The target is a lipoyl-binding domain-containing protein from Vagococcus acidifermentans, or possibly one domain of it.

Target sequence: MNDMKQQVTYPQLSQKSDKGMLVAWHKEVGQPVTAGEVLYEVETEKAVHQIESLYSGILAEVLKEEGEELTNGDILALIEEVVS

The binder is an antibody Fv, numbered sequentially along its heavy and light chains.

Starting design: VH: EVQLQESGPSLVKPSQTLSLTCSVTGDSITGKAWSWIRKFPGNKLEYMGYIWSEEYKYYHPSLKSRISITRDTSKNQYYLQLNSVTTEDTATYYCARFSGRYWGQGTSVTVSS VL: DIVLTQSPATLSVTPGDSVSLSCRASQSVLSSLHWYQQKSHESPRLLIKYASTLLSGIPSRFSGSGSGTDFTLSINSVETEDFGMYFCQQRSGRLATFGGGTKLEIK

Modelled complex:
Amino acid sequence: MNDMKQQVTYPQLSQKSDKGMLVAWHKEVGQPVTAGEVLYEVETEKAVHQIESLYSGILAEVLKEEGEELTNGDILALIEEVVS
Amino acid sequence: EVQLQESGPSLVKPSQTLSLTCSVTGDSITGKAWSWIRKFPGNKLEYMGYIWSEEYKYYHPSLKSRISITRDTSKNQYYLQLNSVTTEDTATYYCARFSGRYWGQGTSVTVSS
Amino acid sequence: DIVLTQSPATLSVTPGDSVSLSCRASQSVLSSLHWYQQKSHESPRLLIKYASTLLSGIPSRFSGSGSGTDFTLSINSVETEDFGMYFCQQRSGRLATFGGGTKLEIK
Repeated sequence: MNDMKQQVTYPQLSQKSDKGMLVAWHKEVGQPVTAGEVLYEVETEKAVHQIESLYSGILAEVLKEEGEELTNGDILALIEEVVS
Repeated sequence: EVQLQESGPSLVKPSQTLSLTCSVTGDSITGKAWSWIRKFPGNKLEYMGYIWSEEYKYYHPSLKSRISITRDTSKNQYYLQLNSVTTEDTATYYCARFSGRYWGQGTSVTVSS
Repeated sequence: DIVLTQSPATLSVTPGDSVSLSCRASQSVLSSLHWYQQKSHESPRLLIKYASTLLSGIPSRFSGSGSGTDFTLSINSVETEDFGMYFCQQRSGRLATFGGGTKLEIK
């Protein structure tokens, strides 16, 4: 178990739909991420949302590529938090 | 390995409908977004639109009144339909996965009387 | 629509020269800017994703830099197989757009 990594999960963005499509990543694996930065964009229904990171740390893995369908709760990435 | 191949007519008359097929092998089209892109004479690329489900599609605003992108998951194919073509629709048409990682070879379409 | 302006339109060089190609966006695309090469009679080939990430199998003489609105593709020591068209593409928001391209040609 690696409790230093935080899961980036796809949140529910629509009252009636739990589906989206990953439009863009804005960080690469290995790059630092600050909580509150836009991490990715997702399309739902007919709107694009910019989703901010909840965590600060290093983007350790990306588990979904641009163009993949997302469902509420899907794990999109792992962030290795910086522990001070 | 994911491969895409366009097929359809190479010559279409003005005012008719252009219909193209993209056949995808090496992966399922379900759960992913798939695009149509065209290149005009003079090397200008236009992103025409994409489909990621039967319900969710997006089209270039200039084409919205005459474009349709559909798919058939049982055949692992997706389609472009462009209505009311003119000579300005003469181009090489590409299918591609949304990420831009995989492209078909392209199919040349001429709109002429 | 996000407009991408590529310059120069044509770049004539001798093999061995090093070059830089510019792509400017009409509004910020953060790092969602990608570079393609297209040789005559071929489909586009993705070279660089997210402004600076070189795809596997692409020679290390290619590199990319920039963020926001100003982006550069660099080719260190151009080889004869590098001549062709180069396009930038953004995918921020729903509608991807391409730049007008830069033709890299032999002097």

The site lies across several target strands and their adjoining loops. Hydrophobic M21 and V23 sit among many glutamates, including E28, E41, E43, E65, E66 and E69. All structures and outcomes here are computed with a model of the interface, and none is measured. Each mutant is built on and compared with the running best, initially the starting design.

## Mutant 1: light Y50F and R91S

In CDR-L2, light Y50 rests against the target's W25, E28 and E66 and hydrogen-bonds to E66. Light R91, in CDR-L3, forms a salt bridge with E66. With both swaps, the modelled interface deteriorates sharply. F50 only grazes W25, and S91 makes no lasting contact. Removing both polar partners of E66 is a plausible cause.

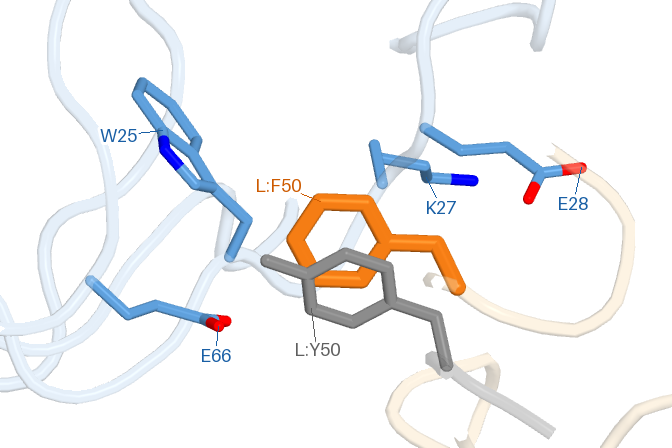
Light Y50F near target W25, E28 and E66, with the old side chain gray, the new one orange and target residues blue. The close-ups each come from a single predicted structure, whose polar contacts are dashed; the discussion ignores those that don't recur across predictions.

## Mutant 2: light S31L and T53Y

Light S31 (CDR-L1) hydrogen-bonds to the backbone of target H26, and light T53 (CDR-L2) to E28. The predicted effect is neutral, and the swaps are not kept. L31 brushes the target's H26 and Q31, while Y53 lies against E28. Both hydrogen bonds disappear, so they may be dispensable or offset by new packing.

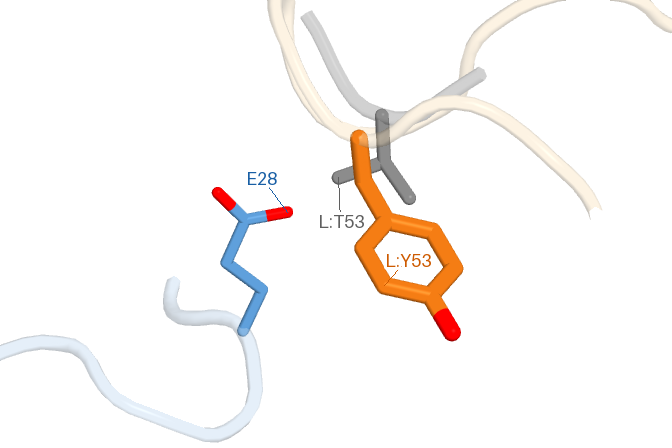
Light T53Y beside target E28.

## Mutant 3: heavy A33G and light R94F

Heavy A33 (CDR-H1) nestles against target M21 and G67, sharing a backbone hydrogen bond with G67. Light R94 (CDR-L3) runs along E43, K46 and V48 and bonds to the K46 backbone. This pair is expected to hurt badly. G33 keeps its bond but loses the packing, and F94 keeps the packing, adding A47, but loses its bond. Either loss could matter, as could removing a positive charge from an acidic site.

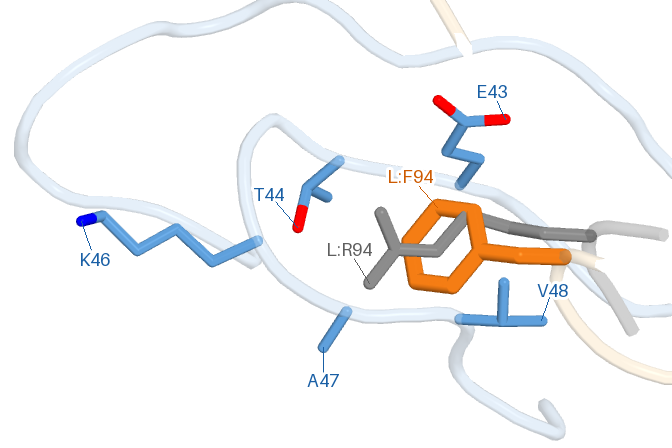
Light R94F with target E43, K46, A47 and V48.

## Mutant 4: heavy K32S and light G93A

Heavy K32 (CDR-H1) only skims target G67 and E68, while the backbone of light G93 (CDR-L3) hydrogen-bonds to E41. The mutant is much less likely to bind, by the model. S32 remains marginal, A93 has no stable contact, and the binder shifts, separating light R94 from K46. The loop may need glycine's flexibility, or the lysine's charge may help at a distance.

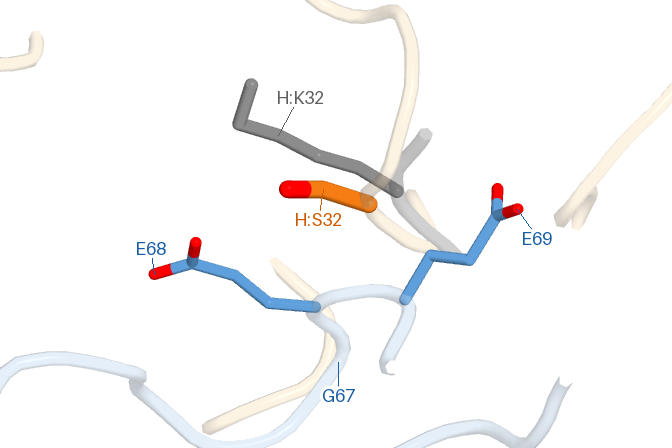
Heavy K32S near target G67, E68 and E69.

## Mutant 5: heavy Y50D and F98T

Heavy Y50 (CDR-H2) contacts target M21 and hydrogen-bonds to E43. Heavy F98 (CDR-H3) covers M21, V23, E66 and G67. The predicted effect is strongly negative. The model cannot place the binder reliably, leaving no contacts to interpret. Losing both rings probably uncovers M21, and aspartate could repel E43.

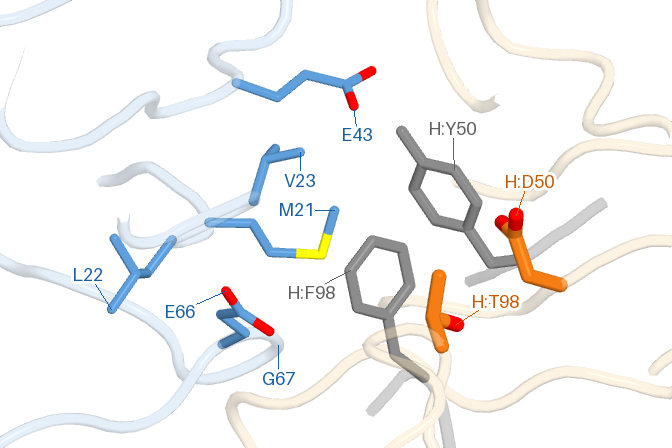
Heavy F98T and Y50D with target M21, V23, E43, E66 and G67.

## Mutant 6: heavy F98G and light L30R

Heavy F98 loses its whole side chain from the M21 and V23 patch, and light L30 (CDR-L1), which leans on target H26 and V38, becomes charged. The modelled interface deteriorates severely. Again the binder's position is uncertain. A cavity where the ring sat is a likely cause, though R30 may contribute.

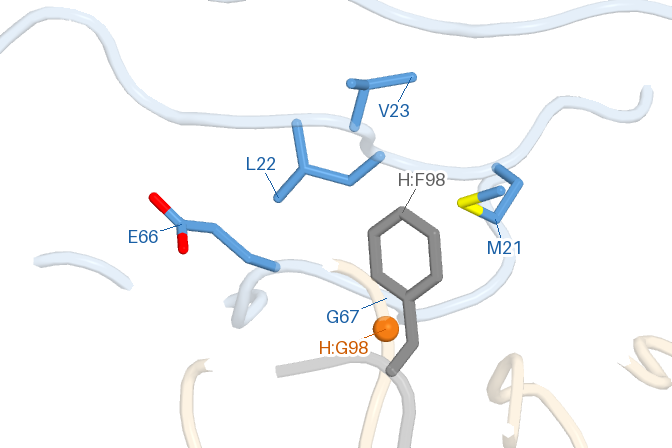
Heavy F98G with target M21, V23, E66 and G67.

## Mutant 7: heavy G31A and light G93P

Both glycines use their backbones to hydrogen-bond, heavy G31 (CDR-H1) to target E69 and light G93 to E41. Swapping them is expected to hurt. A31 retains its bond and adds packing against E69. P93 meets V48 but loses E41, and light R94 loosens from E43 and K46. Proline, being rigid and lacking a backbone NH, is the likelier culprit.

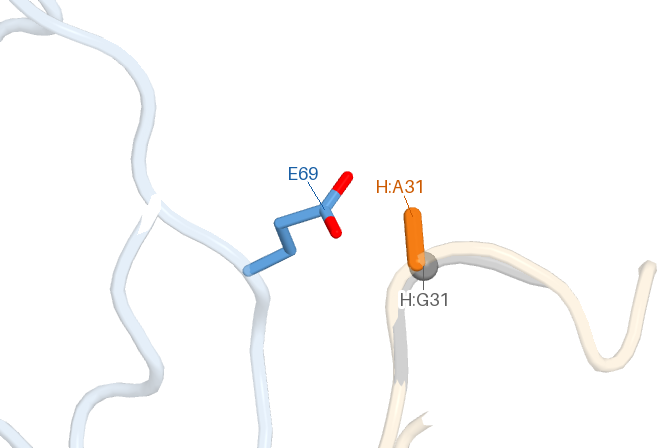
Heavy G31A beside target E69.

## Mutant 8: heavy Y50W and light S31Y

These swaps enlarge two hydrogen-bonding residues: heavy Y50, the partner of target E43, and light S31, the partner of the H26 backbone. By the model, binding becomes far less likely. Both new rings touch the same target residues as before, but neither hydrogen-bonds. Since mutant 2 tolerates losing the H26 bond, the missing E43 bond or the added bulk seems more important.

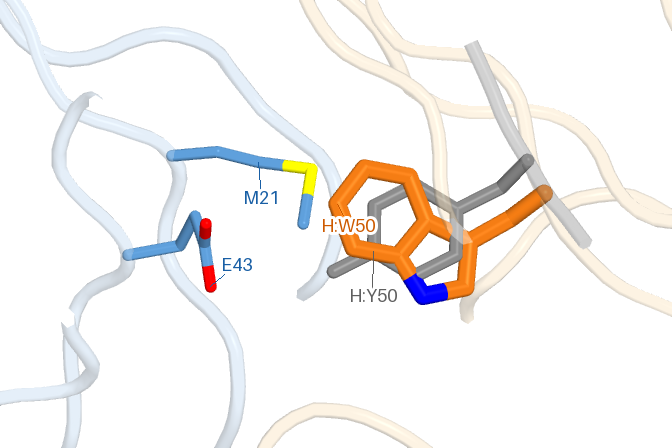
Heavy Y50W with target M21 and E43.

## Mutant 9: light S32E and S52K

Light S32 (CDR-L1) makes glancing contact with target A24 and H26, as light S52 (CDR-L2) does with E28. The modelled interface improves, and this mutant becomes the running best. E32 hydrogen-bonds to H26, despite sitting near the like charge of E41, while light G93 loses its E41 bond. K52 has no persistent contact. The new bond or long-range attraction from the lysine may explain the gain.

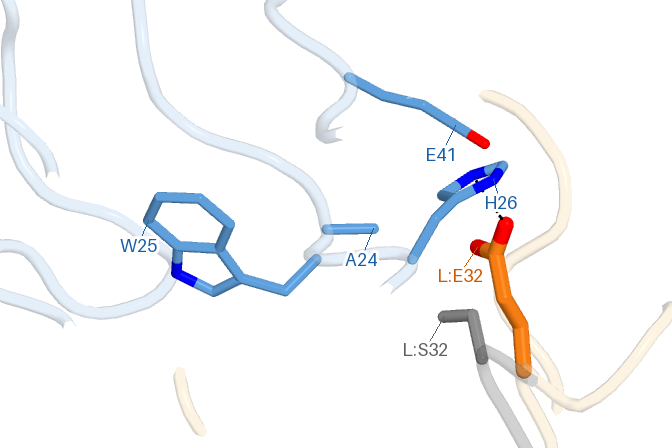
Light S32E with target A24, W25, H26 and E41.

## Mutant 10: heavy R101K and light R91E

In the new running best, heavy R101 (CDR-H3) only grazes target E65, and light R91 only grazes V23. The predicted effect is large and negative. Both replacements remain just as peripheral, so their direct contacts explain little. Heavy Y50 and W52 lose contacts with E43, however, and reversing a charge near so many glutamates may unsettle the interface.

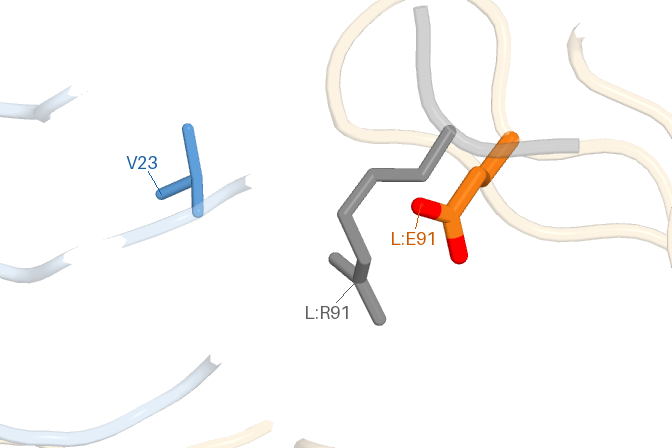
Light R91E near target V23.

## Mutant 11: heavy G31I and F98L

Heavy G31 bonds to the backbone of target E69, and heavy F98 sits over M21 and V23. The swaps are expected to hurt greatly. No reliable binding arrangement emerges. Leucine may be a poor substitute for a flat ring, or isoleucine may strain CDR-H1.

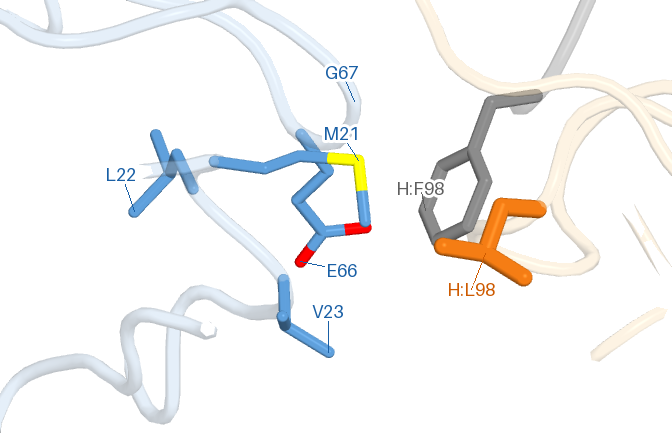
Heavy F98L with target M21, V23, E66 and G67.

## Mutant 12: heavy F98L and light A96P

The same swap at heavy F98 now accompanies one at light A96, a CDR-L3 residue with no regular target contact. This mutant is also much less likely to bind, by the model. Its placement is again uncertain. The shared leucine is the simplest explanation, although proline could distort CDR-L3.

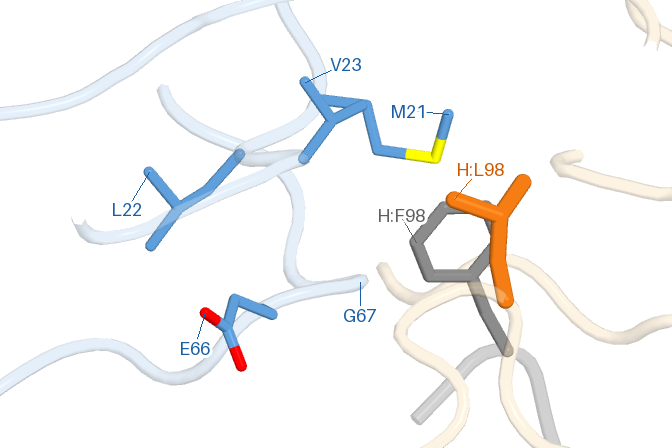
Heavy F98L near target M21, L22, V23, E66 and G67.

## Mutant 13: light T53N and R94S

Light T53 touches and hydrogen-bonds to target E28, while light R94 lies along E43 and V48. The modelled interface deteriorates markedly. N53 preserves the E28 contacts, but S94 hardly reaches its neighbours, and heavy W52 loses its bond to E43. Together with mutant 3, this suggests that light position 94 benefits from both length and positive charge.

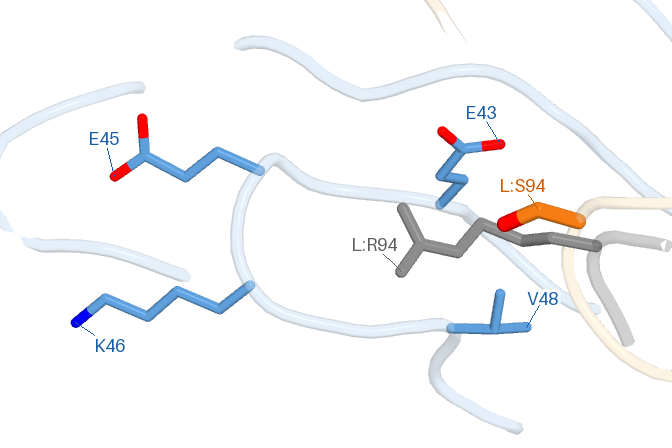
Light R94S with target E43, K46 and V48.

## Mutant 14: heavy W52T and S99Y

Heavy W52 (CDR-H2) spans target K19, G20, M21 and E69 and hydrogen-bonds to E43. Heavy S99 (CDR-H3) skims E65 and E66. The predicted effect is heavily negative. T52 retains only M21, and Y99 merely brushes V23. Heavy S53 gains a bond to E69, but acidic heavy E54 also moves near that glutamate. Losing tryptophan's broad surface probably dominates.

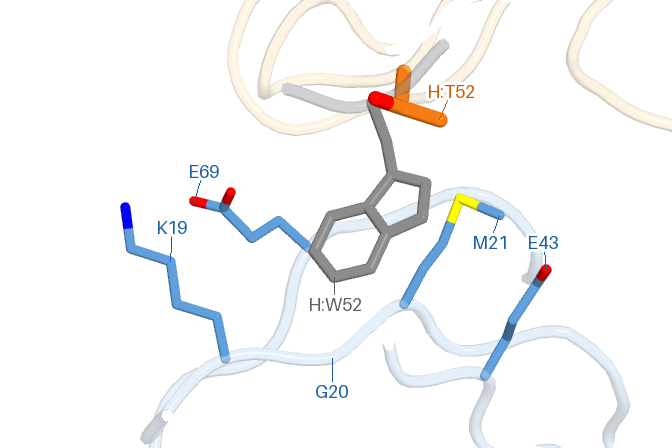
Heavy W52T with target K19, G20, M21, E43 and E69.

## Mutant 15: heavy Y50H and light E32K

Heavy Y50 contacts target M21 and bonds to E43, while light E32 bonds to H26 but sits close to E41. These swaps are expected to help, and both join the running best. H50 preserves the tyrosine's contacts, and K32 trades the H26 bond for a salt bridge with E41. Heavy W52, heavy Y56 and light R94 also gain contacts. Turning repulsion into attraction is a likely reason, though the histidine's share is unknown.

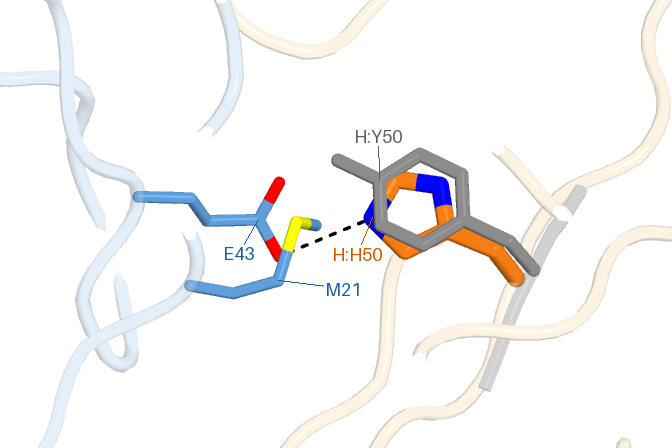
Heavy Y50H with target M21 and E43.

## Mutant 16: heavy Y58H and light G93F

Heavy Y58 (CDR-H2) lightly touches target E43, and light G93 now just skirts V23 and V48. The modelled interface deteriorates. H58 stays marginal and F93 finds no lasting partner, while heavy Y56 loses a bond to S17 and light R94 leaves E43. With no E41 bond left to lose, glycine may matter at light position 93 for the loop shape it allows.

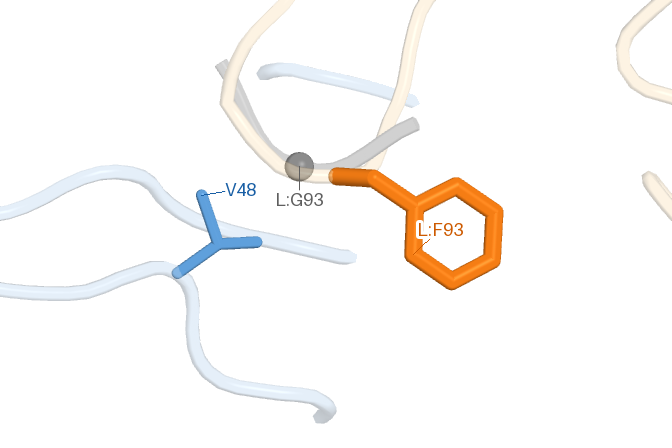
Light G93F near target V48.

## Mutant 17: heavy F98H and light K32Q

Heavy F98 covers target M21, V23, E66 and G67, and light K32 pairs with E41. The model makes this mutant far less likely to bind. H98 holds only M21, and Q32 rests against H26 without a salt bridge. Reduced hydrophobic cover and lost charge pairing probably both contribute.

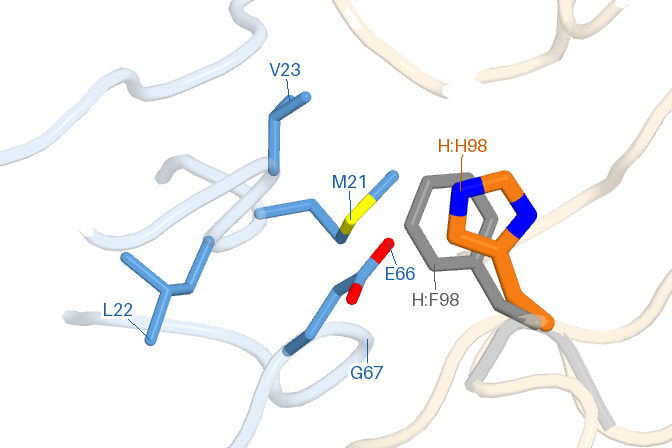
Heavy F98H with target M21, V23, E66 and G67.

## What the target wants

The best design overall is mutant 15, which carries heavy Y50H, light S32K and light S52K. Its interface is confidently modelled, and it is predicted to bind better than the start.

Final design: VH: EVQLQESGPSLVKPSQTLSLTCSVTGDSITGKAWSWIRKFPGNKLEYMGHIWSEEYKYYHPSLKSRISITRDTSKNQYYLQLNSVTTEDTATYYCARFSGRYWGQGTSVTVSS VL: DIVLTQSPATLSVTPGDSVSLSCRASQSVLSKLHWYQQKSHESPRLLIKYAKTLLSGIPSRFSGSGSGTDFTLSINSVETEDFGMYFCQQRSGRLATFGGGTKLEIK

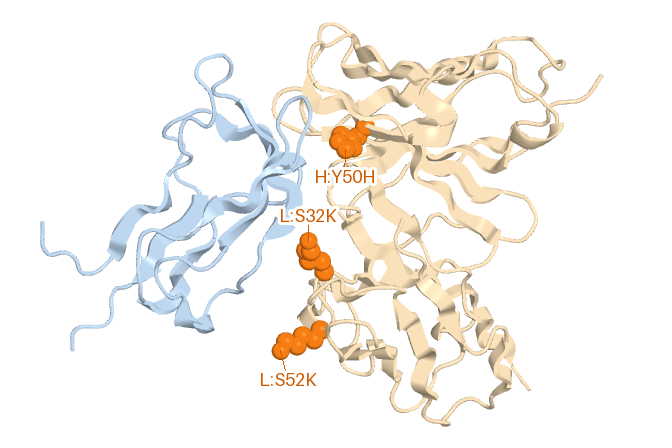
The final complex, with the target pale blue, the binder pale orange and side chains that differ from the start as orange spheres.

The predictions favor an aromatic core over the target's M21 and V23: phenylalanine at heavy 98, tryptophan at heavy 52, and a ring at heavy 50 that hydrogen-bonds to E43, such as histidine or tyrosine. Small heavy G31 and A33 bring the backbone close to E69 and G67.

Around that core, they favor positive charges and hydrogen-bond donors: light K32 for E41, light R94 along E43 to V48, light Y50 for E66, and heavy R97, never varied here, for E65. Light positions 31 and 53 appear more forgiving.

The swaps to avoid, by the model, are those that shrink heavy F98 or W52, remove the charge of light R91 or R94, or replace light G93. Because every mutant carries two swaps, each of these single-position preferences remains an inference.